Q: A tyrosine near the start of the target chain stands out on a site rich in leucine and isoleucine. The target is a phage gp6-like head-tail connector protein from Bacillus.

Target sequence: MLEEVKRYLRIDGDEEDQDIESFINTAKQDLIDAGVNENRLVTDLGKTAIKIIVGSLYDGEESKLSKTLLNIITKLKYCGEAP

Starting minibinder: SKRRRRRRRRLMFLMLVFEAIAMIIDAIKKKPHFDDEDVESLEEEAEEIKEVLEEVAAKDLDDDDIDEEYEDVSDKIERLADKIDEIIERHARR

Predicted starting complex, target first:
Amino acid sequence: MLEEVKRYLRIDGDEEDQDIESFINTAKQDLIDAGVNENRLVTDLGKTAIKIIVGSLYDGEESKLSKTLLNIITKLKYCGEAP
Amino acid sequence: SKRRRRRRRRLMFLMLVFEAIAMIIDAIKKKPHFDDEDVESLEEEAEEIKEVLEEVAAKDLDDDDIDEEYEDVSDKIERLADKIDEIIERHARR
């Protein structure tokens, strides 16, 4: 996960690895707090959602689109999303 | 340059969000309780956005109007996301 996030953010070197891991854990916890099952975090959609959230945290920018996406993902639990 | 790096990151963000939306539409399509018309409408709009996103992604990062095109694609993705949200809410009330 760390290397995928670094590739997305185009970060070279390892100086920020602990900060990025902290953002990843925050993103995972944000999804869990919103009601997303922990088992969904390892799916392709879950990993994509984590990367989107980490990007927002890393840049310090909040996106309306990211919020809408998270809301949709949370609601999908009521529709019996397959893994 | 700083501007090219910001534009590249914004493009990657839009592509990642659209990828997530495509996965969400696929999940909705596989559920038996969503109306065929709703699924068809989502797929049609997603295909339209995919074509626009591919055109924008092929542009030079130094293109003068690329920031406006990114914003236009972002708006289309946001409208599709809102439509998905509305469809899911309608079915969740059952």

How do they meet?

A: Binder helices 1 and 3 cover that hydrophobic surface, with salt bridges to target D59, K64 and K75. All structures and binding outcomes here are computed rather than measured. Each variant is made from, and compared with, the best design so far, called the baseline.

Q: What does A27S+I84D do to the binder?

A: A27 grazes target E81, and I84 rests on target I72. The variant is predicted to bind far worse, with no reliable pose. Burying a carboxylate against isoleucine is probably costly, though neither replacement is isolated.

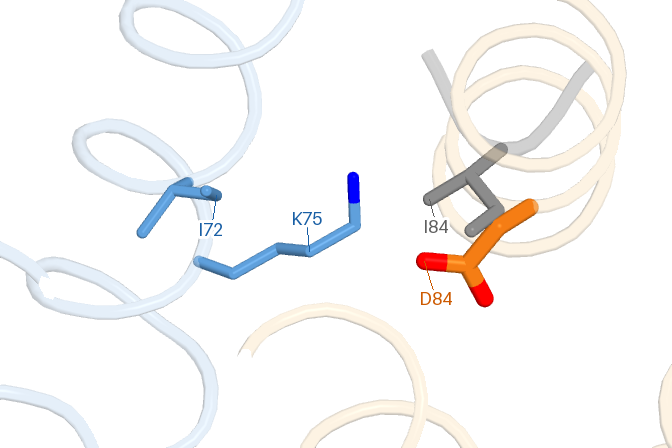
I84D beside target I72 and K75, with the old side chain gray, the new one orange and target residues blue. Each close-up shows one of several predicted models, with close polar atoms joined by dashes; a bond that most other predictions lack is treated as absent in the text.

Q: And V17A+K31M?

A: V17 in helix 1 touches target I52 and L65. K31, in a loop, lies against target G80 and E81, hydrogen-bonding to the G80 backbone. This pair ranks far better and becomes the baseline. A17 keeps L65, M31 reaches target L76, and binder I21 takes over from A20 on target L69. Easier seating of the helix or added hydrophobic contact could be responsible.

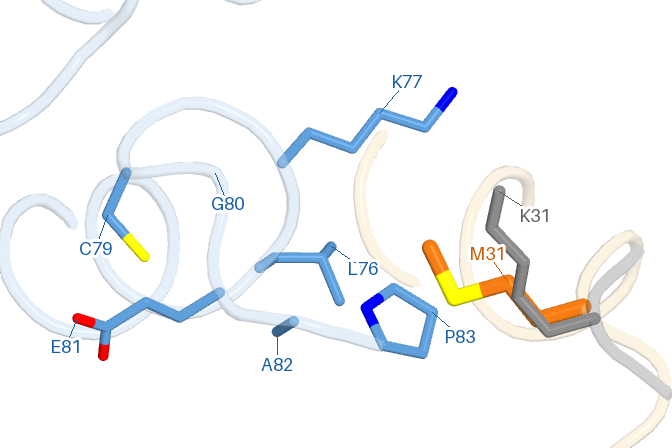
K31M with target L76, C79, G80 and E81.

Q: How does I28Y fare?

A: I28 in helix 1 only brushes target L76. Tyrosine is computed to be highly unfavorable, leaving no dependable pose. The ring may be too large for this spot.

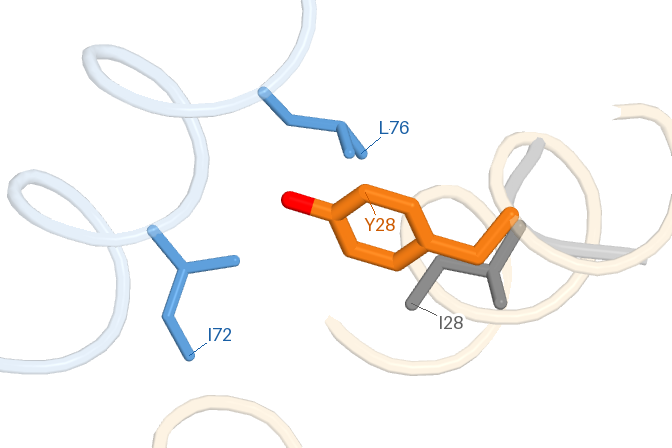
I28Y laid onto the earlier design's pose, near target I72 and L76.

Q: What about I24F+S74L?

A: I24 nestles among target L45, I72, I73 and L76, while S74 in helix 3 skims target L65. The pair is expected to hurt greatly, and the binder's placement becomes uncertain. Phenylalanine may overfill the pocket, although the leucine could contribute.

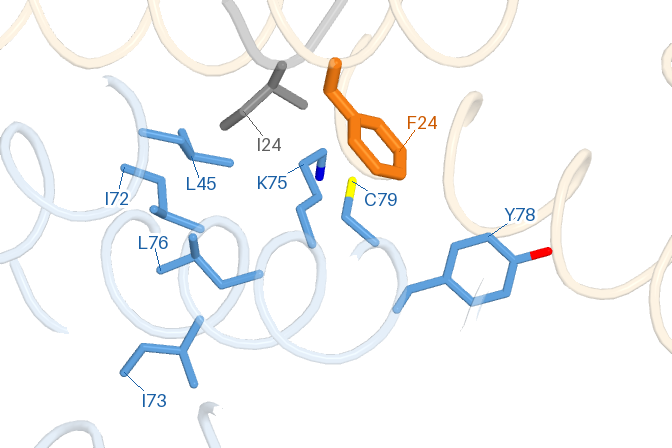
I24F among target L45, I72, I73 and L76.

Q: What happens with A81V+E89S, both in helix 3?

A: A81 lightly touches target L65, T68, L69 and I72, and E89 forms a salt bridge with target K75. The variant ranks worse. V81 presses on L65, T68 and L69, and S89 hydrogen-bonds to K75, but binder A17 and I21 lose their contacts. Valine may wedge helix 1 away, or the hydrogen bond may be a poor substitute for the charge pair.

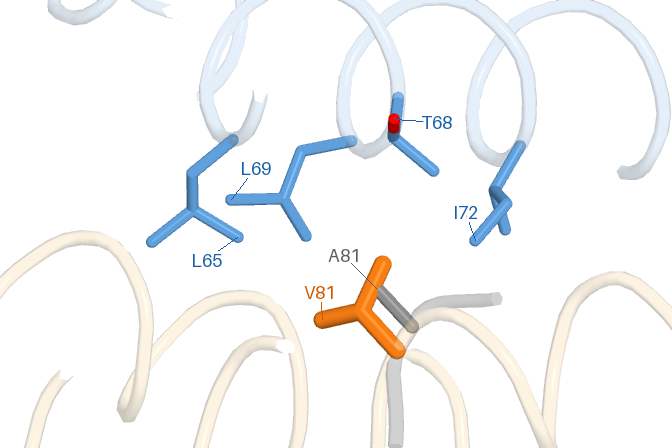
A81V facing target L65, T68, L69 and I72.

Q: And M12F+L16Y+A27W+H33R?

A: M12 touches target Y8, and L16 lies against target Y8, T48, K51 and I52. A27 grazes target L76, and H33, in a loop, has no steady partner. The set is predicted to be strongly deleterious, with no trustworthy pose. The added rings plausibly crowd helix 1, but none can be singled out.

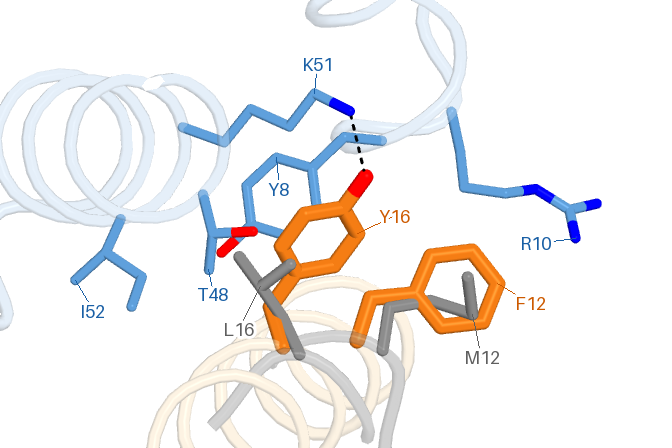
L16Y and M12F near target Y8, R10, T48, K51 and I52.

Q: What does F13L+D85F do?

A: F13 contacts target L65 and S66, while D85 touches target I72 and pairs with target K75. This variant is predicted to bind much worse. L13 meets target Y8 instead, F85 lies on target N71, I72 and K75, and binder I88 and E89 gain packing. Losing the ring at L65 or adding bulk at position 85 may outweigh those gains.

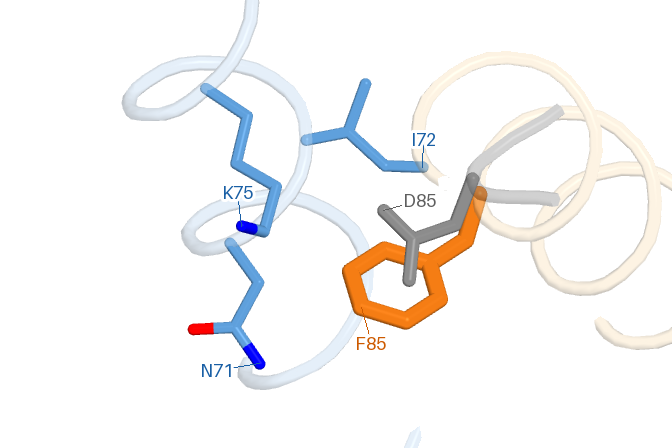
D85F beside target N71, I72 and K75.

Q: How about A20S+E78D?

A: A20 just reaches target L45 and T48, and E78 leans on target K64 in a salt bridge. The pair ranks far worse, and its pose is unresolved. A hydroxyl may suit the largely hydrophobic surroundings poorly, and aspartate may be too short for the lysine.

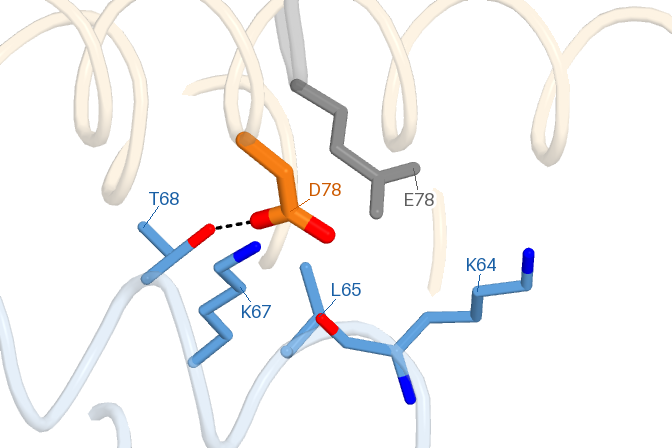
E78D near target K64, L65, K67 and T68.

Q: And M23Y+I84Y?

A: M23 in helix 1 sits against target D44, L45 and T48, and I84 in helix 3 against target I72. These replacements are computed to be very unfavorable, with no credible pose. Either site may lack room for a rigid ring.

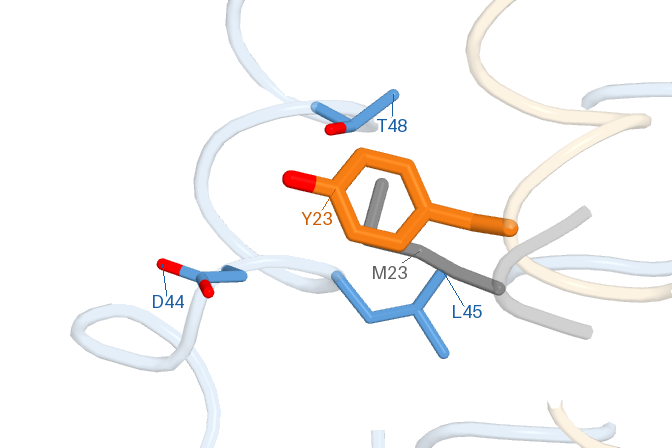
M23Y with target D44, L45 and T48.

Q: What about M23L alone?

A: Starting from the same methionine contacts, leucine is predicted to bind better, and it joins the baseline. L23 keeps target D44 and L45 but releases T48, while binder A20 gains target L69 and binder I88 gains target L76. A compact aliphatic side chain seems to let both helices settle closer.

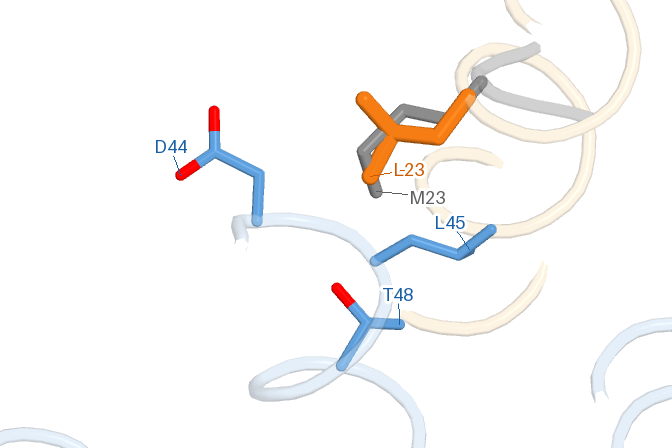
M23L with target D44, L45 and T48.

Q: What does K2A do?

A: K2, at the start of helix 1, has no lasting target contact. The replacement is predicted to be neutral and is not kept. Alanine finds no partner either, which likely explains the result.

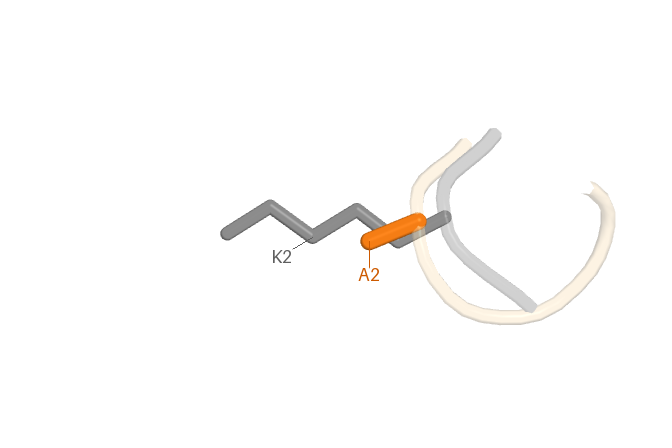
K2A, with no target residue close enough to draw.

Q: And R9Q?

A: R9 in helix 1 rests on target Y58 and forms a salt bridge with target D59. Glutamine is expected to hurt badly, and no reliable pose emerges. Shorter and uncharged, it presumably cannot replace that pairing.

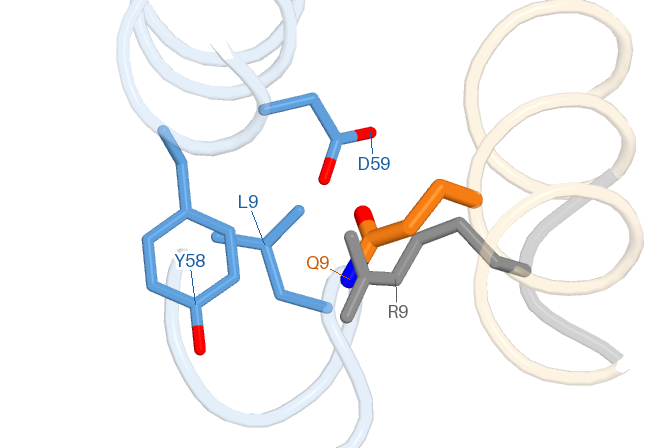
R9Q near target L9, Y58 and D59.

Q: How does R9L+I24M compare?

A: R9 has those same partners, and I24 sits among target L45, I72, I73 and L76. The variant ranks far worse, without a dependable pose. Loss of the charge pair could suffice, though methionine may also fit the pocket poorly.

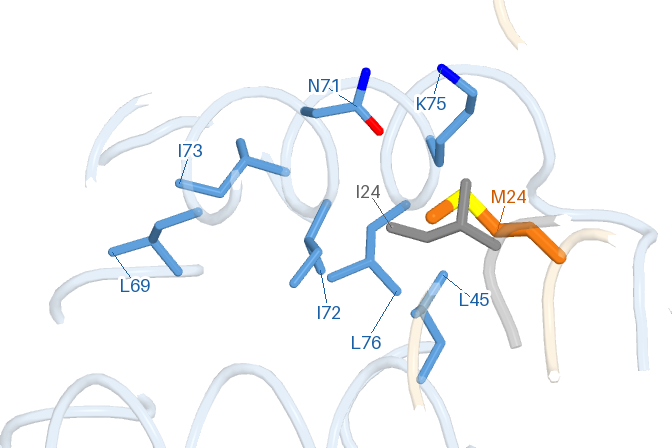
I24M among target L45, I72, I73 and L76.

Q: What about R8E+M12A+S74G+D85A?

A: R8 lies against the like-charged target R10, and M12 touches target Y8 and R10. S74 skims target L65, while D85 contacts target I72 and pairs with target K75. The combination is predicted to be beneficial and becomes the baseline. E8 only grazes R10, A12 keeps Y8, G74 has no steady contact, and A85 keeps I72 without the salt bridge. Binder R9 gains packing against target L9 and R10. Relieved repulsion and extra room for R9 are plausible reasons, but the credit cannot be divided.

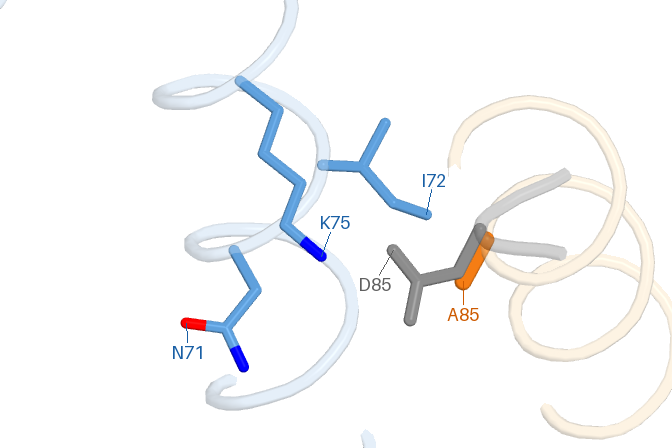
D85A beside target N71, I72 and K75.

Q: And R9F?

A: R9 now touches target L9 and R10 while pairing with target D59. Phenylalanine is computed to be unfavorable. It preserves the packing but not the salt bridge, suggesting that the charge itself matters.

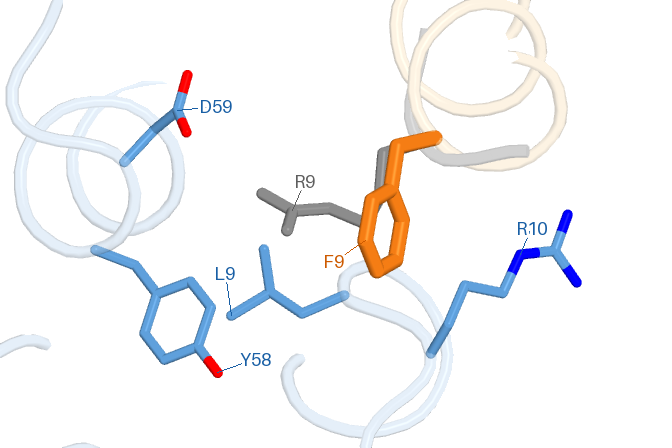
R9F near target L9, R10, Y58 and D59.

Q: How does K2A+D62S fare?

A: Neither K2 nor the loop residue D62 steadily touches the target. The variant ranks about the same, so the baseline stands. The new residues also lack steady contacts, probably because both lie outside the interface.

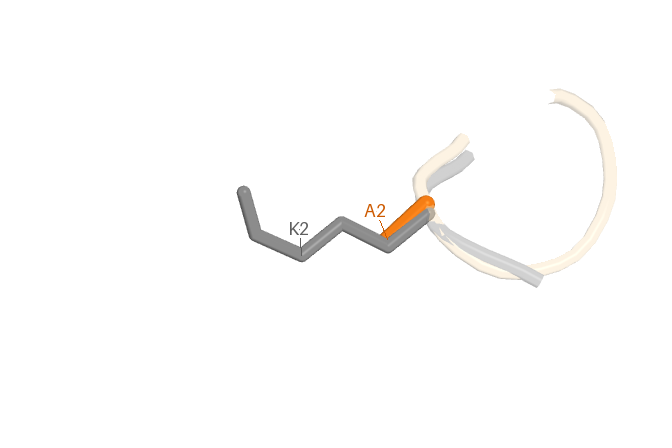
K2A, with no target residue within drawing distance.

Q: Which design is best overall?

A: The one carrying R8E+M12A+V17A+M23L+K31M+S74G+D85A. It is predicted to bind far better than the start, with a confidently modelled interface.

Final sequence: SKRRRRRERRLAFLMLAFEAIALIIDAIKKMPHFDDEDVESLEEEAEEIKEVLEEVAAKDLDDDDIDEEYEDVGDKIERLADKIAEIIERHARR

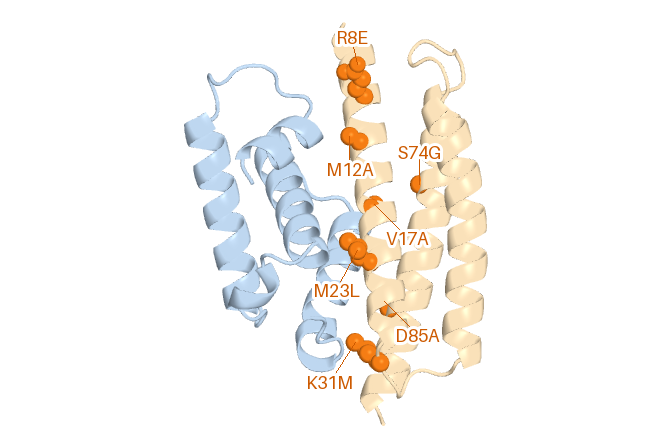
The whole final complex, with the target pale blue, the binder pale orange and side chains that differ from the start as orange spheres.

Q: What does this target want from a binder?

A: The predictions favor a closely fitted hydrophobic face. On helix 1, binder I24 sits among target L45, I72, I73 and L76, binder L16 spans target Y8, T48, K51 and I52, and binder F13 covers target L65. Leucine is preferred to methionine at binder position 23. On helix 3, I77, I84 and I88 meet target L65, I72 and L76, respectively.

At the rim, they favor arginine at binder position 9, paired with target D59. Binder E78 and E89 retain salt bridges to target K64 and K75, though their value is not isolated. Small residues at binder positions 12, 17, 74 and 85, methionine at 31 and glutamate at 8 are supported only in combination.

The predictions argue against new aromatic bulk on this face, most directly at binder position 28 and, in combined replacements, at 12, 16, 23, 24, 27, 84 and 85. Polar groups at binder positions 20 and 84 are probably best avoided too.